# Editing a nanobody against a winged helix-turn-helix regulator

The target is a winged helix-turn-helix transcriptional regulator from *Kitasatospora purpeofusca*.

Target sequence: MTRSQAARTNVCGVTAVVAVIDGRWKTSLLWLLESGPQRPAEIRRRLPGLSEKVLTQALREMESDGLVHREVHDVLPLKTVYSLTDFGRRLCDALGPVSDLGHERLDRMTAERAEQAEQAVEAERAAQAGPSVS

Starting nanobody, numbered sequentially along the chain: QVQLQESGGGLVQAGGSLRLSCAVSGSGFRIALDDWYRQAPGKQRELVASLFMRNITSYADSVKGRFTITRDNAKNTVYLQMNSLKPEDTAVYYCHAKTGRSGRRGGGEDYWGQGTQVTVSS

A model of the two together, with the target as the first chain:
């Protein structure tokens, strides 16, 4: 069963949305395009590790799912520009509270790691302050 | 709205270092992208470094390994640490920010600082 087929057989709207942004790069692409239209080269400069082949495939899938619009400018050199559709922008708006919650969790994790690092430093200082061999 | 103020530019000898700062002020916004651009005389403005989604950084090939972009969220300030400077790094450096969701009035808005001159003497 494909990702799209699973979404069509499930009546939950959240599952349907997750299906169109599922994958390593699509949420990053969605948020990058929320900031405005982008050319493929601009996208790749901002997302290290994203190959041209993977980007092309992801954008085609997002276009097929109605999230992005592809425009070809016929001025030399030819330029392909991607932008969000109205549905894509509405999806970004709907995901805003989810992103806020995610950022809250990320901030908590950072604070916990900082506290653990401080405890580790203090424990090491205590161990170094222990008896020395004279 | 959103205001960007660069500082830290100046004259430095080749091989030296500078740290540029971009203080971001304003309310009712969230920054989606933080960038540093530069423009040498007679050349087009080029993207030098970018910070996306807190920890996704990218750099122009000409500055990789020498420049580092960071953000201090508490101070709402973006930095560009520039090491091992070369005469070809001489340019006006601009900080740039794009807003995210807070820009419900259409796509994200672009904000630019006024620029700070970096001059690297040989």
């Amino acid at each position: 069963m494909t990702r799209s087929q699973a979404a069509r057989t499930n009546v939950c709207g959240v599952t349907a949305v997750v299906a169109v942004i599922d994958g390593r790069w699509k949420t990053s692409l969605l948020w990058l395009l929320e900031s405005g239209p982008q050319r493929p080269a601009e996208i790749r400069r901002r997302l290290p590790g994203l190959s041209e082949k993977v980007l092309t495939q992801a954008l085609r899938e997002m276009e097929s799912d109605g999230l992005v619009h592809r425009e070809v400018h016929d001025v030399l050199p030819l330029k392909t520009v991607y932008s969000l559709t109205d549905f894509g922008r509405r999806l970004c708006d709907a995901l805003g509270p989810v992103s806020d919650l995610g950022h809250e969790r990320l901030d908590r994790m950072t604070a916990e790691r900082a506290e653990q690092a401080e405890q580790a430093v203090e424990a090491e200082r205590a161990a170094q302050a222990g008896p020395s061999v004279s | 709205q959103v205001q960007l103020q660069e500082s830290g530019g100046g004259l430095v000898q080749a091989g030296g270092s500078l740290r540029l700062s971009c203080a971001v002020s304003g309310s009712g916004f969230r920054i989606a992208l933080d960038d540093w651009y530069r423009q040498a005389p007679g050349k087009q403005r080029e993207l030098v470094a970018s910070l996306f989604m807190r920890n996704i950084t990218s750099y122009a090939d000409s500055v990789k390994g020498r420049f580092t972009i960071t953000r201090d969220n508490a101070k709402n300030t973006v930095y560009l640490q520039m090491n091992s400077l070369k005469p070809e790094d001489t340019a006006v450096y601009y900080c740039h920010a794009k807003t995210g969701r807070s820009g419900r009035r259409g796509g994200g808005e672009d904000y630019w600082g006024q620029g700070t001159q970096v001059t690297v003497s040989s």

Nothing here rests on measurement: every structure and every effect on binding is predicted.

## R30→K + A32→L

This pair of CDR1 edits is predicted to stabilize binding. The binder's A32 has no lasting contact, whereas the longer leucine lies against target E34 and S35. The binder's R30 grazes target S99 and H103, and its lysine replacement grazes D100.

The pose also shifts: binder M53 moves from target S28 to W31, binder L47 meets target R45, and binder R101 meets target R89. Leucine plausibly helps by covering surface that alanine cannot reach, although the two edits cannot be judged separately. The mutant becomes the template, the design on which further edits are made.

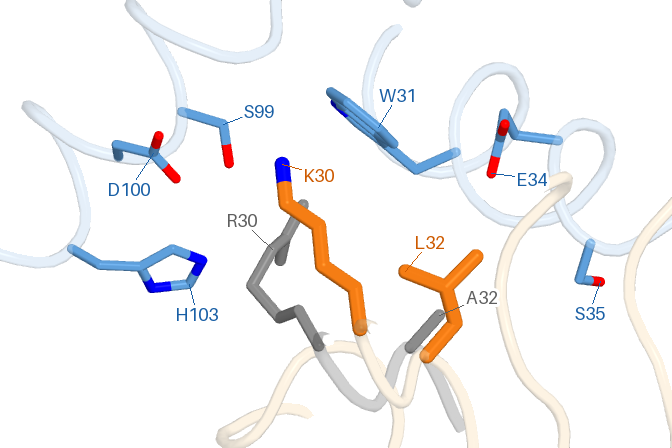
R30→K + A32→L near target W31, E34, S35, S99, D100 and H103, with old side chains gray, new ones orange and target residues blue. Each close-up shows one of several predicted models, with close polar atoms joined by dashes; the text follows the consensus of the predictions, so the two can differ.

## F52→L + G107→E + G108→A

With these edits, predicted affinity falls below the template's. In CDR2, F52 rests against target S28, W31, L32 and L47, while leucine reaches only target L32 in a shifted pose. In CDR3, E107 loses the glycine's faint contacts, and A108 touches target S35 but lacks G108's backbone hydrogen bond to it.

Binder R101 also loses its salt bridge and backbone hydrogen bond to target E34. Replacing two flexible glycines may disturb the loop, but no single edit can be blamed. The template stays.

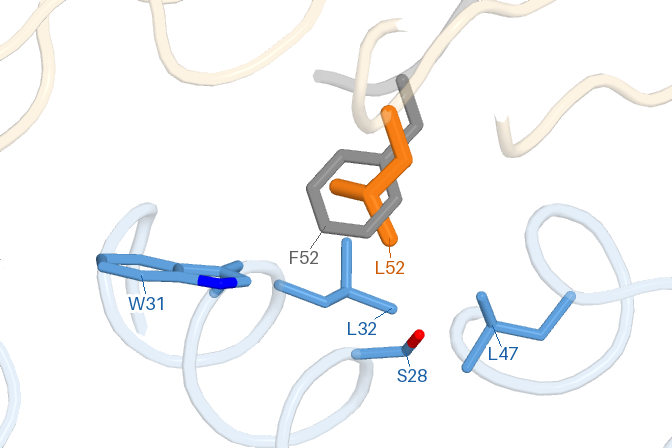
F52→L beside target S28, W31, L32 and L47.

## S50→G + F52→L + R104→P

This mutant is predicted to bind the target better. Here the leucine at binder position 52 keeps two of phenylalanine's four partners, target W31 and L32. Nearby in CDR2, G50 gives up serine's hydrogen bond to target R46 and only brushes that residue. In CDR3, P104 makes a backbone hydrogen bond to target R89, where R104 had no stable partner.

F52→L has now appeared in both a loss and a gain, which shows how little a combined result says about one edit. All three edits enter the template.

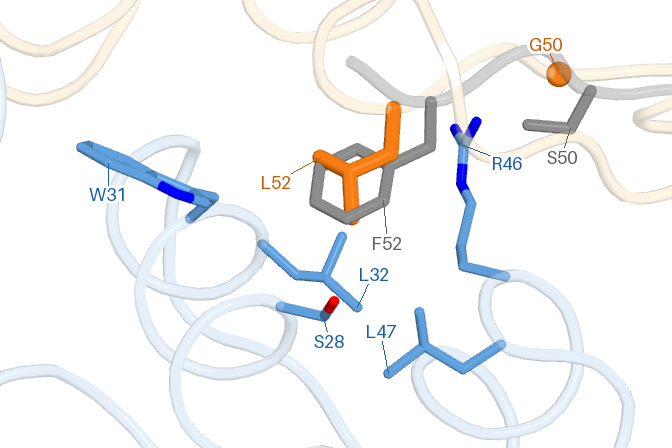
F52→L and S50→G with target S28, W31, L32, R46 and L47.

## D35→R

The modelled interaction suffers badly with this CDR1 edit. Binder D35 forms a salt bridge with target R46, and with arginine in its place the nanobody cannot be positioned reliably. The likely cause is the charge reversal, which removes an attraction and sets a long, positive side chain opposite another. The template keeps D35.

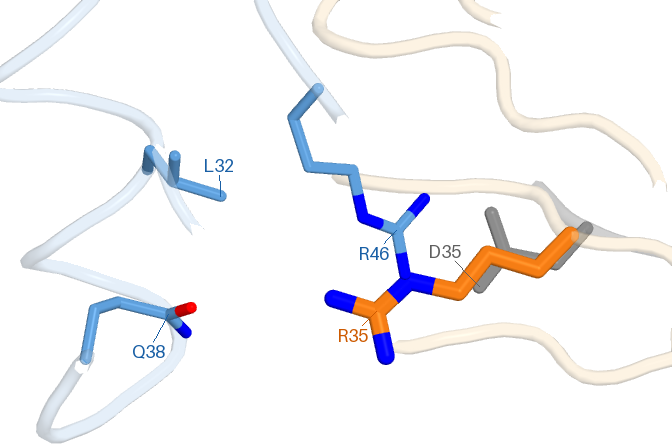
D35→R laid onto the template's pose, with target L32, Q38 and R46.

## L32→F

Predicted binding is diminished in this mutant. The CDR1 leucine lies against target E34 and S35; phenylalanine keeps E34 but trades S35 for W31, and binder L33 gains contact with target L32. These contacts do not clearly explain the loss, though a rigid ring may fit this stretch of helix less well than a branched aliphatic chain. Leucine stays.

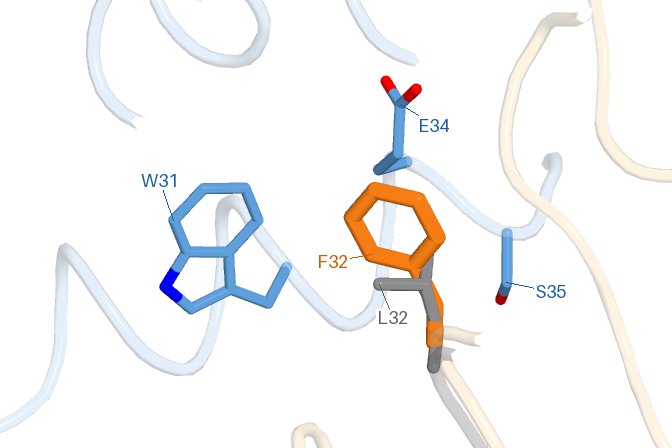
L32→F beside target W31, E34 and S35.

## L51→M

The bottom line on this CDR2 edit is that predicted binding is about the same. Leucine and methionine both only skim target R46, so exchanging one hydrophobic chain for the other alters little at the interface. Binder L52 picks up target S28 without evident benefit, and the edit is not kept.

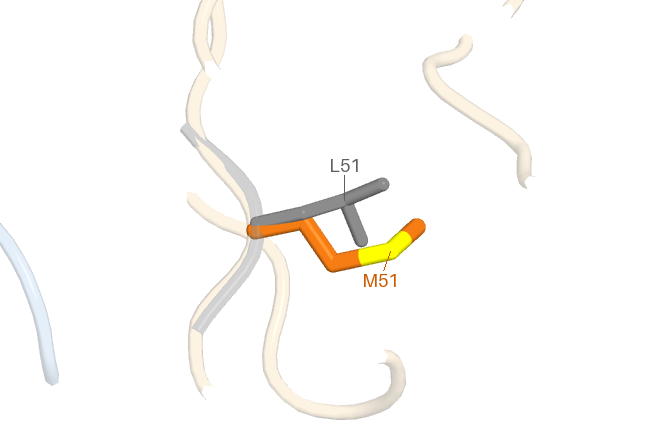
L51→M, with no target residue near enough to draw.

## D35→N + K98→R

Together, these edits are predicted to destabilize binding severely. Binder N35 still hydrogen-bonds to target R46, but a neutral amide cannot form aspartate's salt bridge. In CDR3, R98 does what lysine did, resting on target S35 and hydrogen-bonding to its backbone. Elsewhere, the salt bridge from binder R101 to target D93 disappears.

Since position 98 keeps its contacts, the missing charge at 35 is the stronger suspect, in line with D35→R. Neither edit is carried forward.

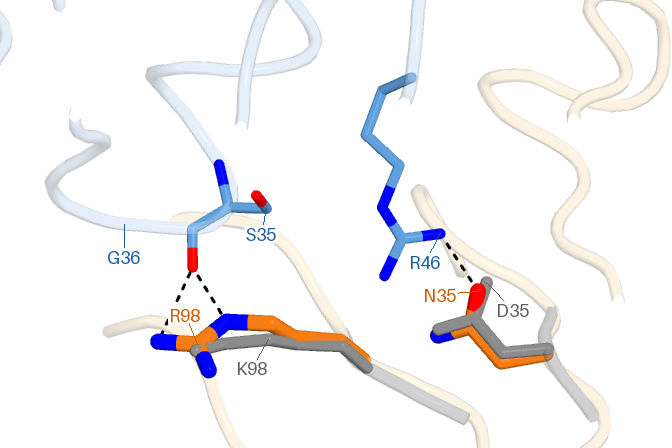
K98→R and D35→N with target S35, G36 and R46.

## P104→R

On restoring the original CDR3 arginine, predicted affinity roughly matches the template's. The backbone hydrogen bond from P104 to target R89 is lost, and arginine finds no regular partner. That bond therefore seems dispensable, and the earlier triple mutant probably owes its gain to position 50, position 52 or both. The template retains proline.

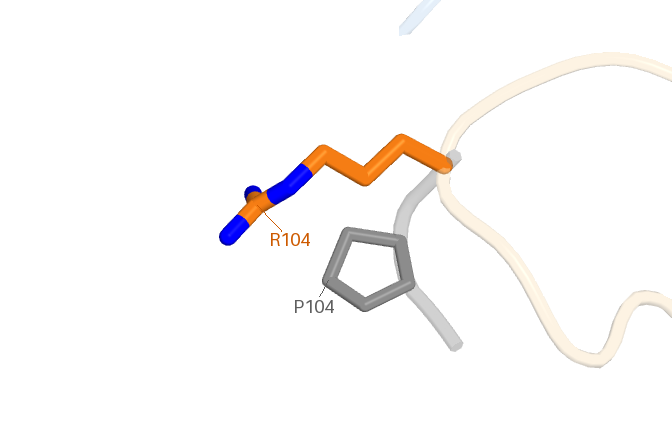
P104→R, with no target residue within drawing range.

## M53→Y + S58→W

This CDR2 mutant is expected to bind the target far worse. Binder M53 sits against target W31; tyrosine keeps that contact and also reaches S99 and H103, with a backbone hydrogen bond to the latter. Binder S58 touches target R46 and P48, whereas tryptophan lies on R45 and P48 and hydrogen-bonds to the R45 backbone.

Binder K30 gains a salt bridge to target E34, but binder L47 leaves target R46 and binder K98 loses its bond to the backbone of target S35. The two large rings may make their local contacts at the expense of the overall fit. Both edits are dropped.

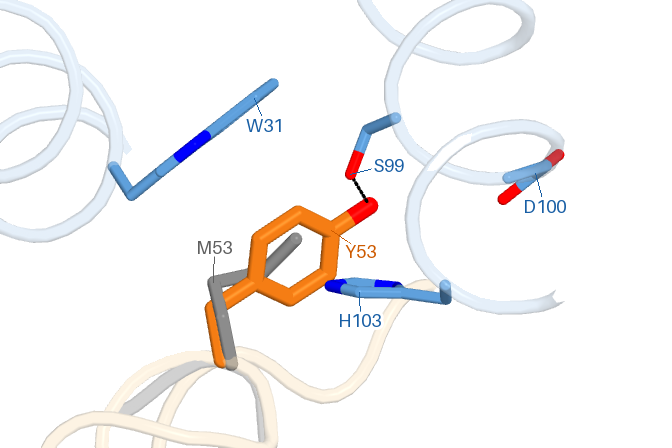
M53→Y among target W31, S99, D100 and H103.

## D35→S + G50→L

The computed interaction suffers greatly with this pair, and no dependable pose emerges. In the template, both positions meet target R46, D35 through its salt bridge and G50 only lightly. Serine removes the negative charge, while leucine may crowd the arginine. Either could account for the result, and the template is unchanged.

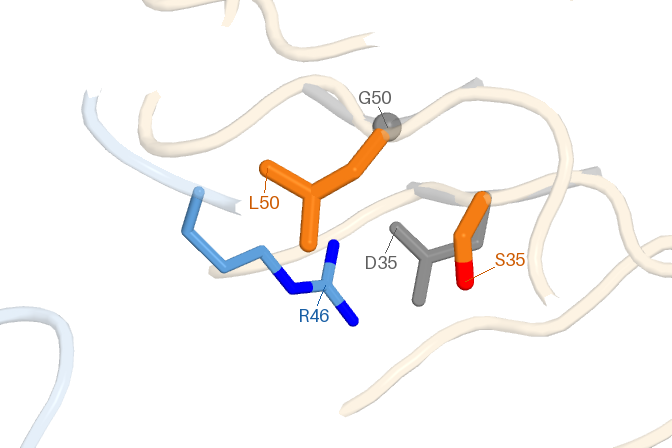
G50→L and D35→S laid onto the template's pose beside target R46.

## L32→Q + G50→I

Predicted binding is sharply diminished in this mutant, which also lacks a trustworthy pose. Polar glutamine replaces the leucine that covers target E34 and S35, and branched isoleucine replaces the glycine beside target R46. Binder D35 is intact this time, adding to the suspicion that position 50 has little room, although the glutamine could also be responsible. Neither edit is kept.

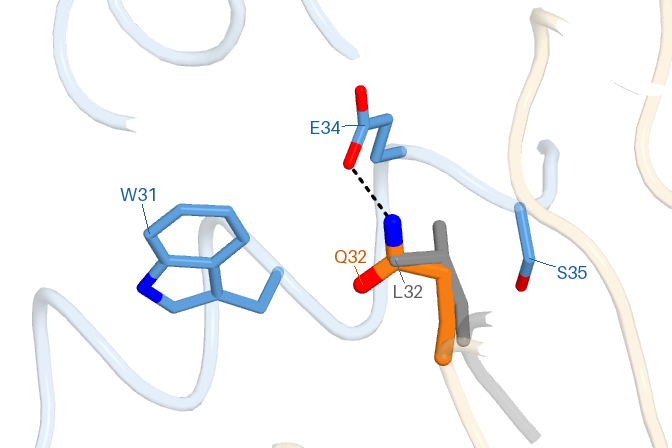
L32→Q beside target W31, E34 and S35.

## G100→S

For this CDR3 edit, the prediction comes down to improved binding. Glycine hardly reaches target E34, while serine hydrogen-bonds to it. A small hydroxyl group suits a carboxylate, offering a donor with little added bulk.

Binder K30 also gains a hydrogen bond to the backbone of target G96, and binder L32 and S102 settle against target W31, while binder K98 loses its bond to the backbone of target S35. The edit stands alone and so earns the credit, though part of the benefit may come through these adjustments. S100 joins the template.

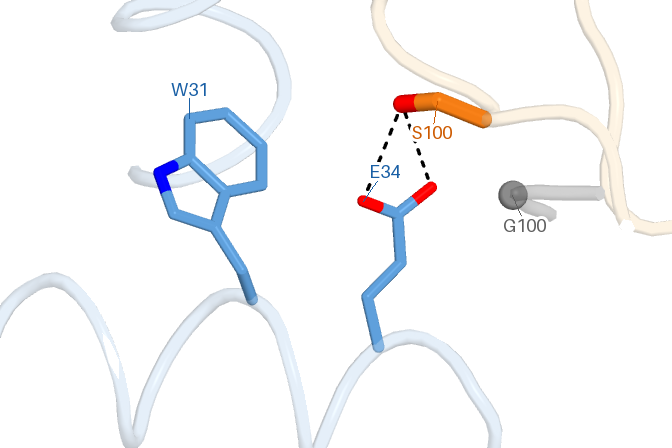
G100→S with target W31 and E34.

## L52→F

Returning this CDR2 position to phenylalanine is predicted to be strongly destabilizing for binding. Leucine contacts target W31 and L32, and the ring adds target S28 and L47. Binder S58 and K98 even regain hydrogen bonds to the target backbone.

However, binder L33 loses target S35, binder L47 loses target R46, and binder M53 loses a backbone hydrogen bond to target H103. In this template, the smaller leucine apparently lets the surrounding residues seat better, so touching more of the target is no guarantee of a gain. L52 stays.

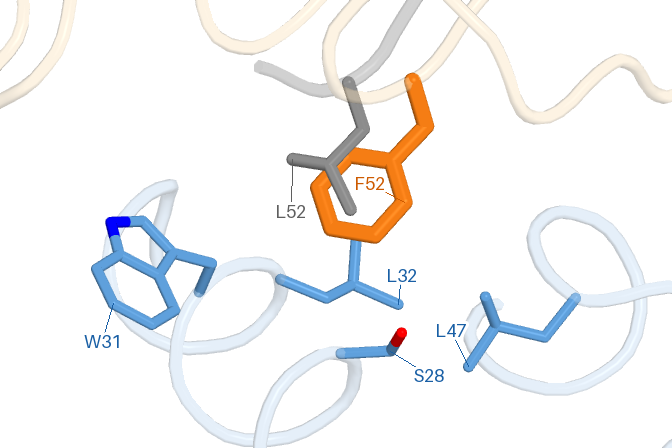
L52→F beside target S28, W31, L32 and L47.

## L51→A + R54→K + S58→Y

These CDR2 edits lower predicted affinity relative to the template. Binder R54 lies against target H103 and hydrogen-bonds to it, while lysine only grazes it. A51 loses leucine's marginal contact with target R46. Y58 keeps serine's contact with that arginine, adds a hydrogen bond to it and reaches target P48.

Binder K98 regains its bond to the backbone of target S35, but binder K30 loses its links to target G96 and D100, and binder L32 leaves target W31. The losses seem to outweigh the gains, though each edit's share is unknown. None is adopted.

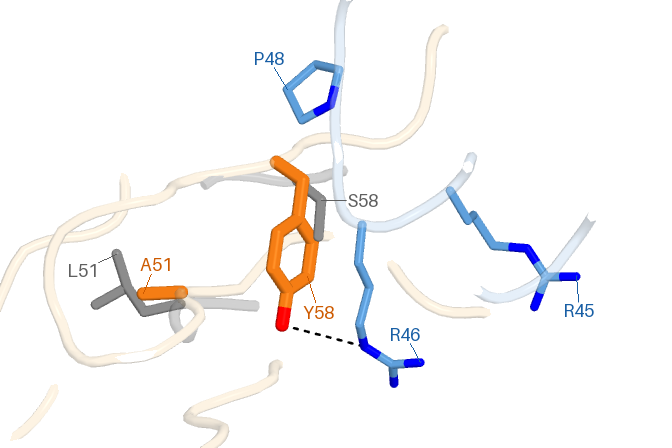
S58→Y and L51→A with target R45, R46 and P48.

## R101→Q + S102→E

This CDR3 mutant is predicted to bind far worse. Binder R101 forms a salt bridge with target D93 and a backbone hydrogen bond to target E34, while lying against the like-charged target R89. Glutamine removes that possible repulsion but keeps only the R89 contact. Binder S102 fits against target W31 and D93, whereas glutamate holds neither.

Binder K30 swaps target G96 and D100 for E34, and binder L32 loses target W31. Making the loop more negative near two acidic target residues is a plausible cause. The template stands.

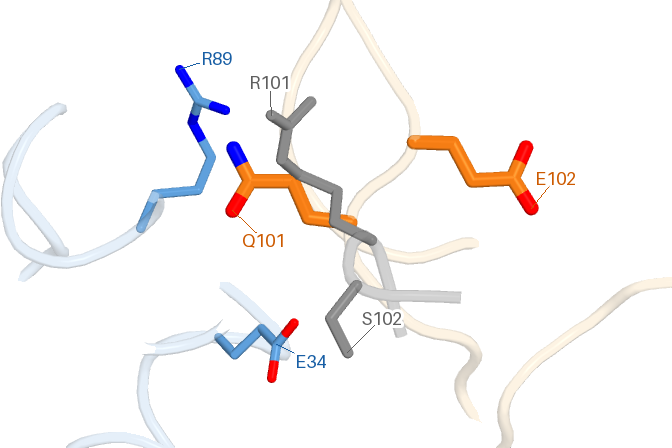
R101→Q + S102→E with target E34 and R89, the old binder laid onto the new pose.

## The final design

The best design carries R30→K + A32→L + S50→G + F52→L + G100→S + R104→P. It is predicted to bind far better than the starting nanobody, and its interface is modelled with confidence.

Final sequence: QVQLQESGGGLVQAGGSLRLSCAVSGSGFKILLDDWYRQAPGKQRELVAGLLMRNITSYADSVKGRFTITRDNAKNTVYLQMNSLKPEDTAVYYCHAKTSRSGPRGGGEDYWGQGTQVTVSS

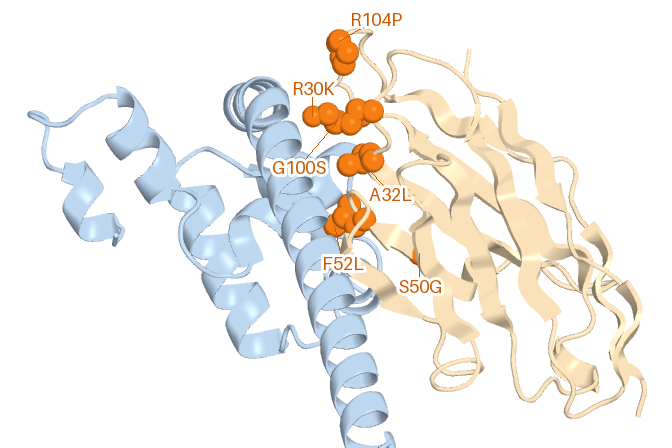
The whole final complex, with the target pale blue, the binder pale orange and side chains that differ from the start as orange spheres.

## What this target wants from a binder

The predictions favor a negative charge opposite target R46, supplied by binder D35: every mutant lacking it fares far worse. Binder L33, L47 and S58 surround the same arginine. A small residue appears preferable at binder position 50, although bulky ones occur only alongside other edits.

Along the target helix from W31 to S35, the predictions favor leucine over phenylalanine at binder positions 32 and 52. They also favor serine over glycine at binder position 100, where it hydrogen-bonds to target E34.

With less direct support, they favor positive side chains facing the target's aspartates, binder K30 at target D100 and binder R101 at target D93, along with binder M53 and R54 at target H103. Binder positions 51 and 104 tolerate methionine and arginine, respectively.

The changes to avoid, on these predictions, are neutralizing or reversing binder D35, putting phenylalanine at 32 or 52, combining large aromatics at 53 and 58, and making positions 101 and 102 more negative.